# Mutating a minibinder against an N-acetyltransferase domain-containing protein

The starting design is a helical minibinder of 65 residues. Its target is an N-acetyltransferase domain-containing protein from Enterobacterales, possibly just one domain of it.

Target sequence: MNHSDLSQCRVDTDRLLIAPFTAADADDVYQAITPTLTRFMNFEPEESPEAFANVWQGWLPLIREGEEAMFIARLRDGKGFVGMGGVHNLHSATPELGIWVKESLHGQGYGREIVQAMALWASERYRPQHFLYPVAEQNAPSRRIAESLGGVVAGRRENIKYDCVVYHLPPQL

Starting design: MLTERQKRARELLKEIREKFKGTKALGRFSSNFEYYAIILDKYPEEVEGMTPEERLEFTRDKAAE

In silico complex, binder last:
Amino acid sequence: MNHSDLSQCRVDTDRLLIAPFTAADADDVYQAITPTLTRFMNFEPEESPEAFANVWQGWLPLIREGEEAMFIARLRDGKGFVGMGGVHNLHSATPELGIWVKESLHGQGYGREIVQAMALWASERYRPQHFLYPVAEQNAPSRRIAESLGGVVAGRRENIKYDCVVYHLPPQL
Amino acid sequence: MLTERQKRARELLKEIREKFKGTKALGRFSSNFEYYAIILDKYPEEVEGMTPEERLEFTRDKAAE
Repeated sequence: MNHSDLSQCRVDTDRLLIAPFTAADADDVYQAITPTLTRFMNFEPEESPEAFANVWQGWLPLIREGEEAMFIARLRDGKGFVGMGGVHNLHSATPELGIWVKESLHGQGYGREIVQAMALWASERYRPQHFLYPVAEQNAPSRRIAESLGGVVAGRRENIKYDCVVYHLPPQL
Repeated sequence: MLTERQKRARELLKEIREKFKGTKALGRFSSNFEYYAIILDKYPEEVEGMTPEERLEFTRDKAAE
């Protein structure tokens, strides 16, 4: 079976339904991305829903063609949008993980739950050597997530907003 | 808050965003915005002479290294 279309993949956790981004998710994502949220993230809020659509319209074929996995996490009990995750460079030996959680839901373990679910999913399907997980040096909660999954700091990256460490996370099986 | 470097990088990224709106290329680029911002900042003389298409390709090539 090829890996061409990811639109049907589903990942359940104890508290979350995790599935690829669709157009129906766009409003929730747009409203959740604020300057406070993006302080330690590698993107900025878009200026308008239309500017955001110029971006996410490109995500749909990436998902359908199995090139990138952009996931939406929602509560299993129907209580709403939790956050977003990504597994980038899926077919490389070292795919890259990223996540963010809606600001009002921070501190409840959802970030770790999303990262672990994505890493397990990707480990089973792509058999990577390890994952890259770049994190702002000052983002202690996100660093604890990486470390709790067996991650070790293996490099650094510069960016124009913050100093960044890169964790290598082992495959999750 | 924004440095002149950050302002310039954002201007160049705006050109890429407009050129590639709605495409897979922009979708992938936005997922790696930080990489693109670093690469644009590291190679200012090279990228200033490029078109948006050349900048996108250059940035992708550098990110793959």

The binder's helix 2 lies against a helical stretch of the target. Its K24 and R28 cover target L62 and form salt bridges in the acidic patch of E65, E67 and E68. Binder G27 and S30 hydrogen-bond to target W59, and binder L26 rests on target V55. Helix 1 reaches target E46, the following loop meets target N54, and helix 3 touches target N42, R157 and N159.

All structures here are computed, and every effect on binding is a judgment from a prediction model's assessment of the interface, not a measurement. Mutations are always made in the template, meaning the best binder so far.

## Design 1: F33S+E34R

Problem. What happens when helix 3 loses an aromatic ring and the adjacent charge is reversed?

Solution. The predicted effect is strongly negative. In the template, F33 only grazes target N42 and F43, while binder E34 lies against N42 and pairs backbones with it. The mutant cannot be placed reliably. Arginine may disturb that pairing, but either mutation could be responsible.

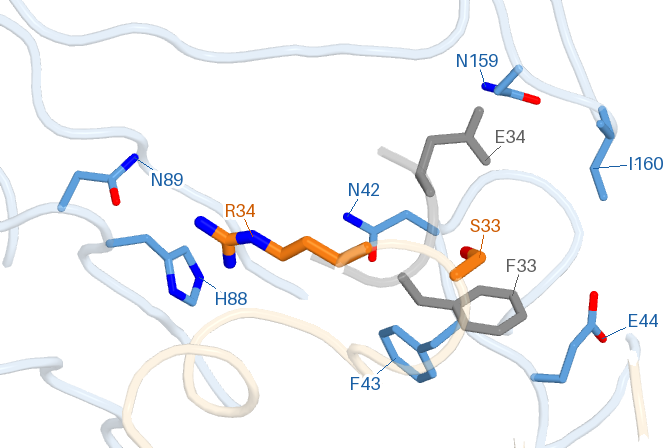
F33S+E34R overlaid on the template's pose near target N42 and F43, with old side chains gray, new ones orange and target residues blue. Here and below, any dashes link polar atoms that lie close in one sampled model; the text goes by what most predictions agree on, which may be fewer bonds.

## Design 2: T23S+G27A

Problem. The loop loses a methyl group and helix 2 gains one. How does the interface respond?

Solution. The modelled interface deteriorates sharply, leaving no dependable pose. Binder T23 brushes target N54 and G58 in the template, and the G27 backbone bonds to target W59. These contacts do not reveal which mutation does the harm.

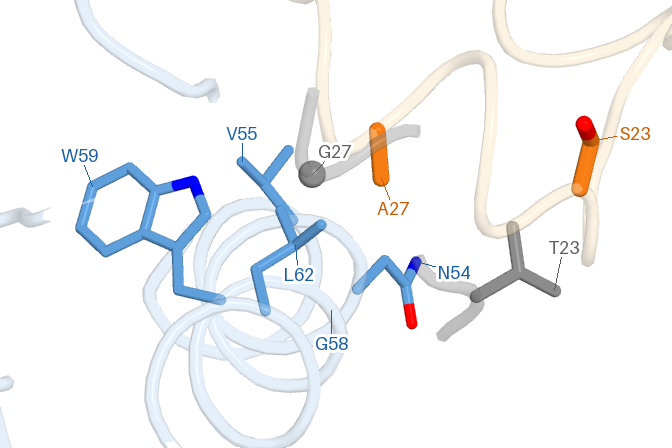
T23S+G27A overlaid on the template's pose near target N54, G58 and W59.

## Design 3: Q6E+I38G

Problem. What follows from adding an acid to helix 1 and removing a side chain from helix 3?

Solution. The predicted effect is large and negative, with no convincing placement. Binder Q6 has no lasting target contact, whereas I38 leans on target N159. Lost packing, a looser helix or the new charge could each contribute.

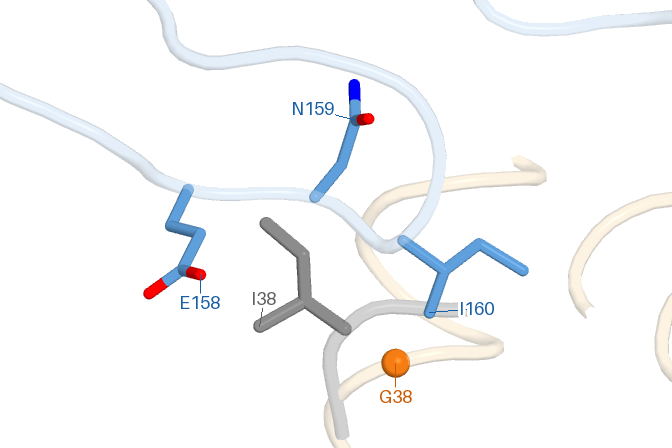
I38G beside target E158, N159 and I160.

## Design 4: Y35F

Problem. Does the hydroxyl of this helix 3 tyrosine matter?

Solution. Without it, the modelled interface deteriorates greatly. Y35 rests against target R157; phenylalanine keeps the ring yet yields no reliable pose. The site probably prefers a side chain with a polar tip.

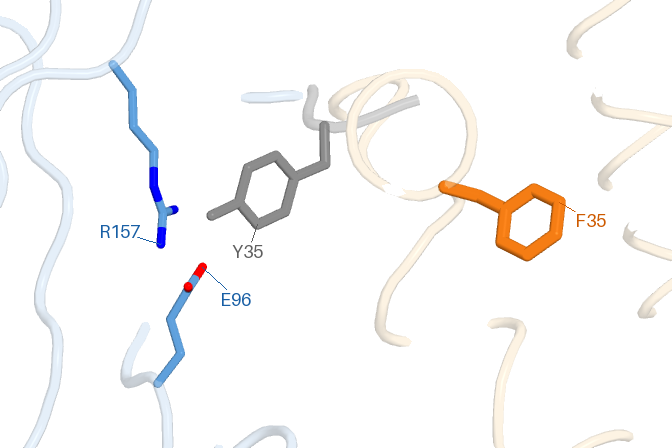
Y35F overlaid on the template's pose near target E96 and R157.

## Design 5: G22E

Problem. How does glutamate fare in the loop before helix 2?

Solution. Its predicted effect is strongly negative. G22 forms a backbone-to-backbone hydrogen bond with target N54, and the mutant's position is uncertain. Glycine can adopt backbone angles that strain other residues, and this loop may need them.

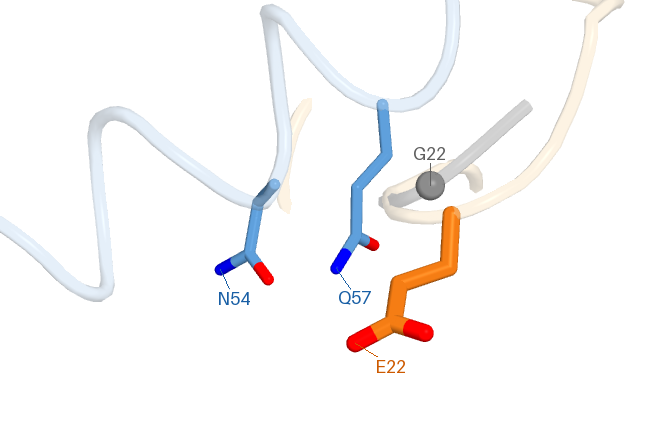
G22E overlaid on the template's pose near target N54 and Q57.

## Design 6: R17F

Problem. An aromatic ring replaces a positive charge on helix 1. What results?

Solution. The modelled interface deteriorates. R17 makes a salt bridge with target E46, while phenylalanine finds no steady partner. The likely cost is an ion pair lost with no packing in return.

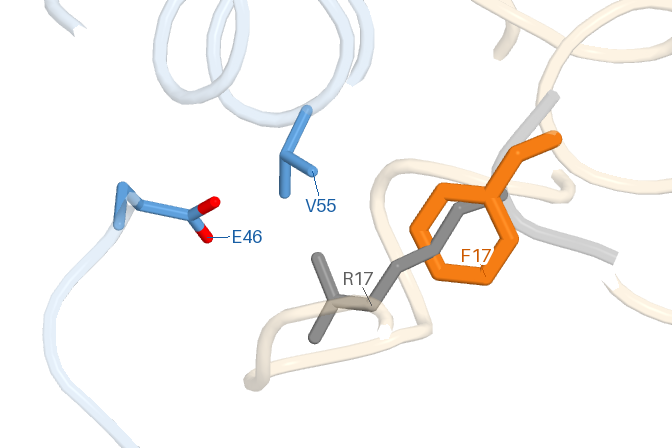
R17F beside target E46 and V55.

## Design 7: R5Y+G22K

Problem. What if the loop takes lysine, alongside a tyrosine on helix 1?

Solution. The predicted effect is heavily negative, and no trustworthy pose emerges. Binder R5 has no stable target contact, so suspicion falls on replacing the glycine that bonds to target N54, though the pair does not isolate it.

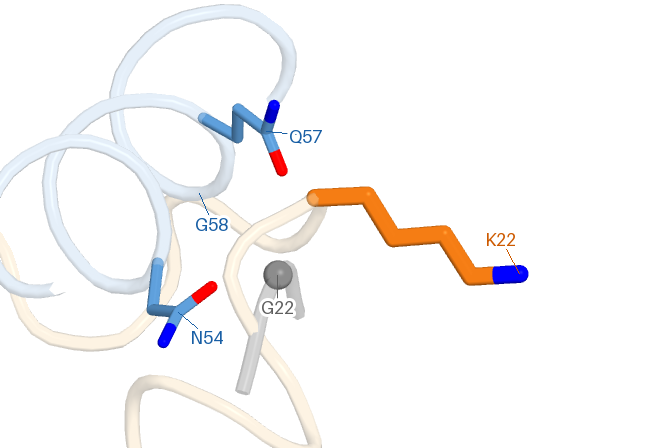
G22K overlaid on the template's pose near target N54, Q57 and G58.

## Design 8: Y35E

Problem. How does glutamate compare with the tyrosine on helix 3?

Solution. The modelled interface improves, and Y35E enters the template. Position 35 trades packing against target R157 for a hydrogen bond from its backbone to target N42. Binder E34 gains its own backbone bond to N42 and contact with target K161, while binder K14 gains a salt bridge to target E47.

A flexible, polar side chain may let helix 3 settle more closely against the N42 loop. Although target R157 carries the opposite charge, no salt bridge to it appears.

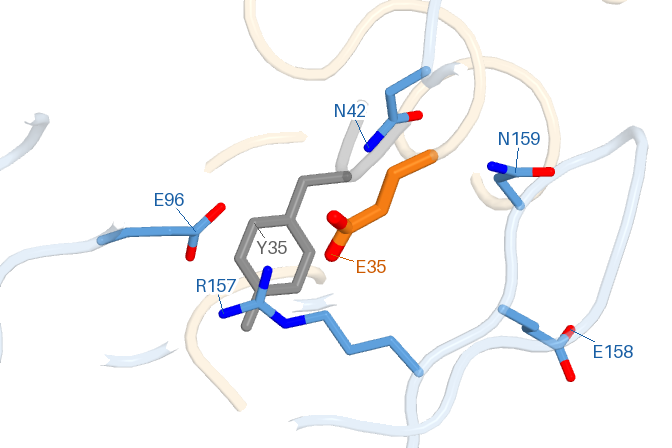
Y35E beside target N42, E96 and R157.

## Design 9: G27A+I38G

Problem. Helix 2 gives up a glycine and helix 3 acquires one. What is the net effect?

Solution. The predicted effect is positive, and both mutations join the template. Where G27 offers a backbone bond to target W59, A27 nestles against target G58 and W59. Binder I38 covers target E158, N159 and I160, but G38 merely skims I160. Binder L26 also loses contact with target V55.

Alanine favors helices, and its methyl plausibly fills the space over the target's glycine, but neither mutation can claim the gain alone. Each also appears in an earlier, much poorer design, so partner mutations or the changed template seem to matter.

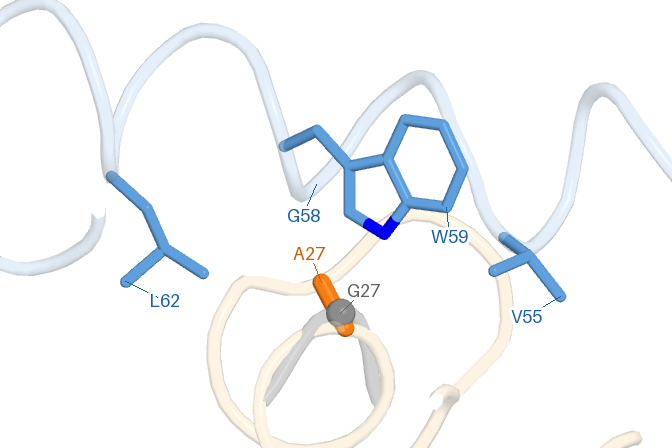
G27A beside target V55, G58, W59 and L62.

## Design 10: F33L

Problem. What does swapping one hydrophobic side chain for another do on helix 3?

Solution. The modelled interface deteriorates severely. Leucine keeps the backbone bond to target N42 but loses the ring's contact with target V55. Binder S30 shifts from bonding with target W59 to touching V55, and binder K14 and K24 lose their E47 bridge and E65 packing, respectively. A new salt bridge from binder E35 to target R157 does not compensate. The ring's reach may keep the whole binder seated.

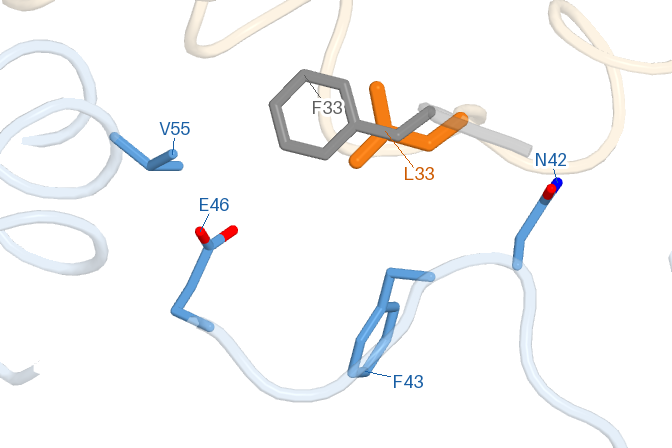
F33L beside target N42, F43 and V55.

## Design 11: R28F

Problem. How does phenylalanine perform in place of the helix 2 arginine?

Solution. The predicted effect is strongly negative, with no settled pose. R28 both lies against target L62 and pairs with target E67. A ring could supply nonpolar surface, but not the charge this spot appears to need.

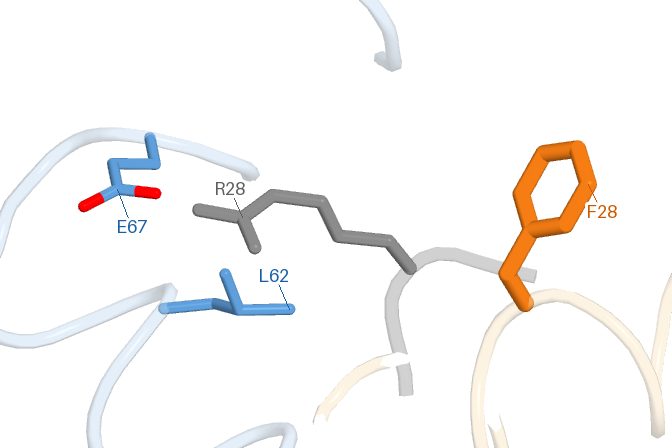
R28F overlaid on the template's pose near target L62 and E67.

## Design 12: E34R

Problem. What does this charge reversal do on its own?

Solution. The modelled interface deteriorates drastically, and the binder's placement becomes unreliable. By now E34 pairs backbones with target N42 and I160 and is tucked against F43, N159 and K161. Arginine may be too long for that niche, or be repelled by target K161.

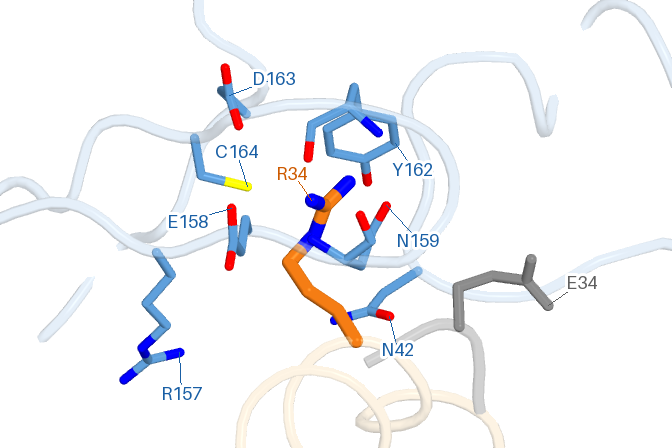
E34R overlaid on the template's pose near target N42, R157 and N159.

## Design 13: R10E+G22D

Problem. Acids enter both helix 1 and the loop. What follows?

Solution. A large negative effect is predicted, without a credible pose. Binder R10 only brushes target E44, I160 and K161, while G22 bonds to target N54. The result fits a need for glycine in the loop, although the charge reversal may contribute.

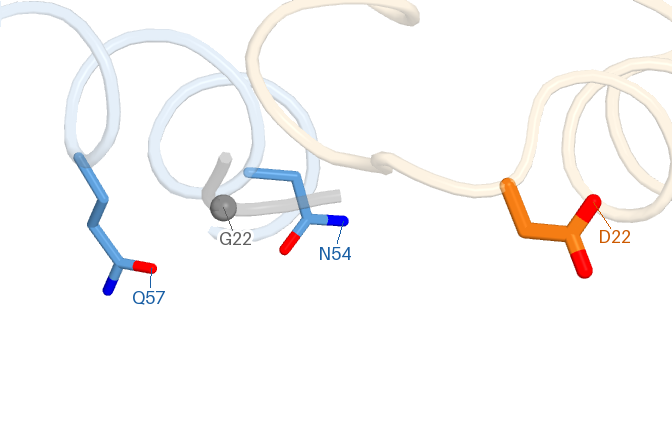
G22D overlaid on the template's pose near target N54 and Q57.

## Design 14: E35F

Problem. What happens when a ring returns to position 35 in the current template?

Solution. The modelled interface deteriorates greatly. E35 bonds through its backbone to target N42, whereas the mutant has no dependable placement. Phenylalanine now trails both tyrosine and glutamate, suggesting that polarity matters here.

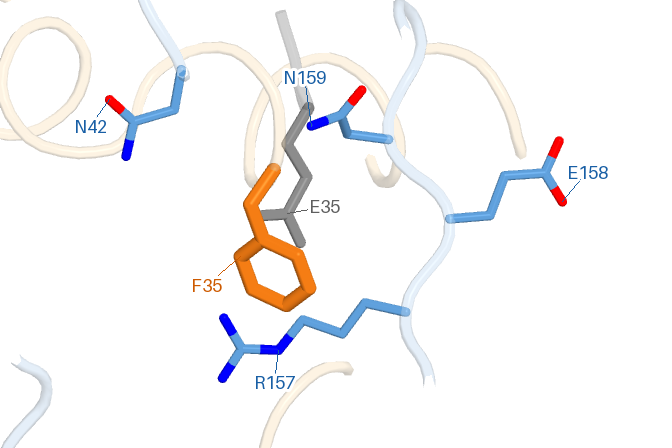
E35F beside target N42, R157 and N159.

## Design 15: R17K

Problem. Does it matter which basic residue occupies this helix 1 position?

Solution. The predicted effect is positive, so R17K is carried forward. Lysine forms the same salt bridge to target E46 as arginine, so the contacts do not explain the gain. Taken with R17F, it suggests that a positive charge belongs here.

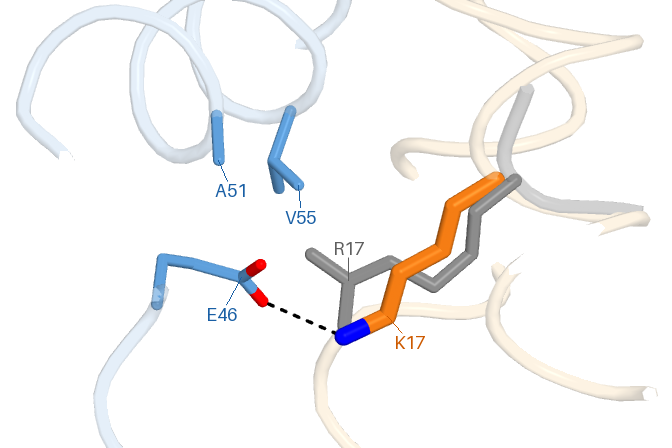
R17K beside target E46, A51 and V55.

## Design 16: E34F+K42F

Problem. Two charged residues on helix 3 become aromatic. How does the design fare?

Solution. The predicted effect is strongly negative. F34 keeps glutamate's backbone bonds and packing and adds contact with target E44, and binder Q6 gains a bond to the backbone of target I160. However, binder K42's salt bridge to target E158 disappears with nothing in its place. That loss, or a ring in largely polar surroundings at 34, may outweigh the added contacts.

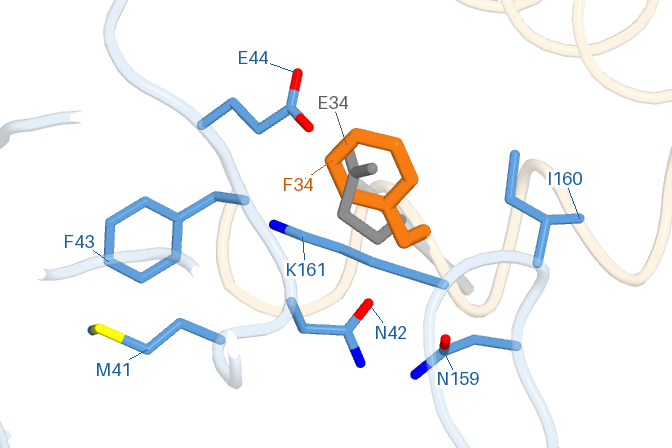
E34F beside target N42, E44, I160 and K161.

## Design 17: K24M

Problem. What does an uncharged side chain of similar length do on helix 2?

Solution. The modelled interface deteriorates sharply, with no clear pose. K24 lays its carbon chain over target P61 and L62, and its amine pairs with target E65 and E67. Methionine mimics only the chain, so the charge is probably critical.

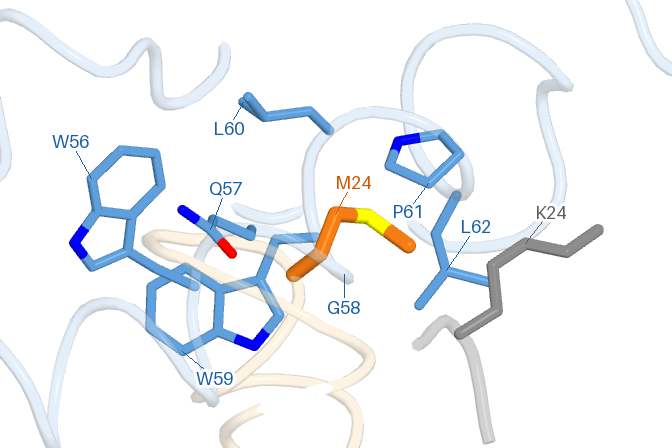
K24M overlaid on the template's pose near target P61 and L62.

## Design 18: E18D+N32Y

Problem. An acid shortens on helix 1, and tyrosine enters the loop before helix 3. What changes?

Solution. The predicted effect is roughly neutral, and the template stays. D18 loses E18's faint touch on target N54. Position 32 exchanges a hydrogen bond to target N42 for a hydrogen bond and packing with target E96, perhaps an even trade.

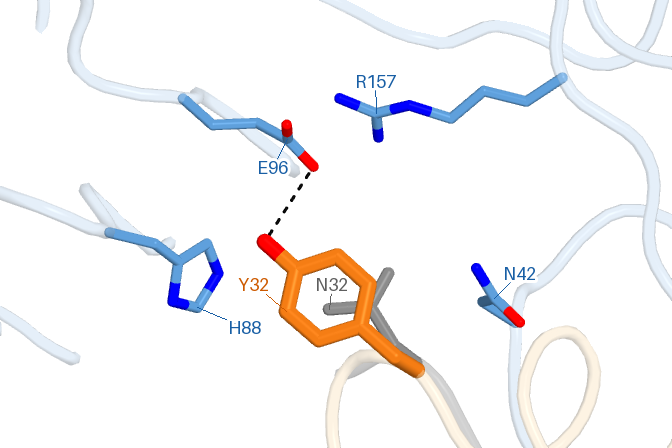
N32Y beside target N42, H88 and E96.

## Design 19: A27D

Problem. How does aspartate compare with the alanine on helix 2?

Solution. Its predicted effect is severely negative, leaving the pose unresolved. A27 sits snugly on target G58 and W59. Aspartate would likely crowd that spot and bury a charge without a partner.

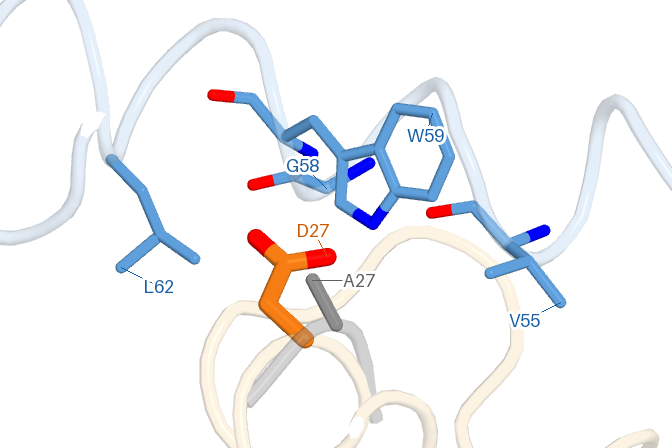
A27D overlaid on the template's pose near target G58 and W59.

## The final template: R17K+G27A+Y35E+I38G

Design 15 is the best overall. Its modelled interface is confidently placed and greatly improved over the start.

Final sequence: MLTERQKRARELLKEIKEKFKGTKALARFSSNFEEYAGILDKYPEEVEGMTPEERLEFTRDKAAE

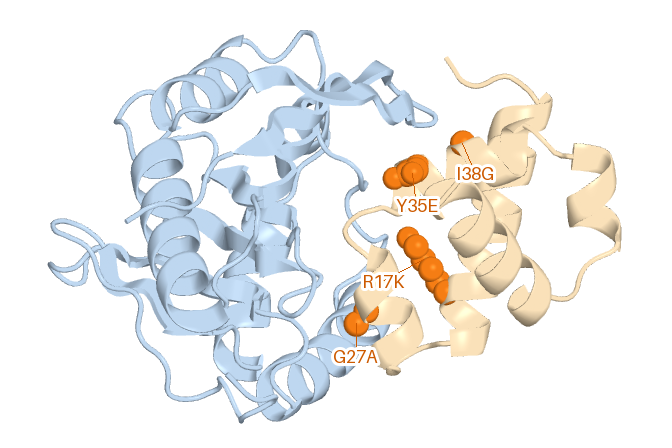
The final complex, with the target pale blue, the binder pale orange and side chains that differ from the start as orange spheres.

## What this target wants from a binder

Along the target's helical stretch, the predictions favor glycine at binder position 22 against N54, a small uncharged residue at 27 over G58 and W59, and phenylalanine at 33 reaching V55. Binder K24 and R28 suit the site's end, where long basic side chains can cover target L62 and reach the acidic patch.

Around target N42 and I160, they favor backbone hydrogen bonds from binder positions 33 to 35, with glutamate at 34 and 35. Lysine is preferred at 17, facing target E46, and binder K14 and K42 add modelled salt bridges to target E47 and E158. Binder positions 18 and 32 appear more tolerant, while glycine at 38 is favored only in the design that also carries A27 and E35.

The predictions argue against replacing binder G22, removing the positive charge at 17, 24 or 28, or placing aspartate at 27, leucine at 33, arginine at 34 or phenylalanine at 35.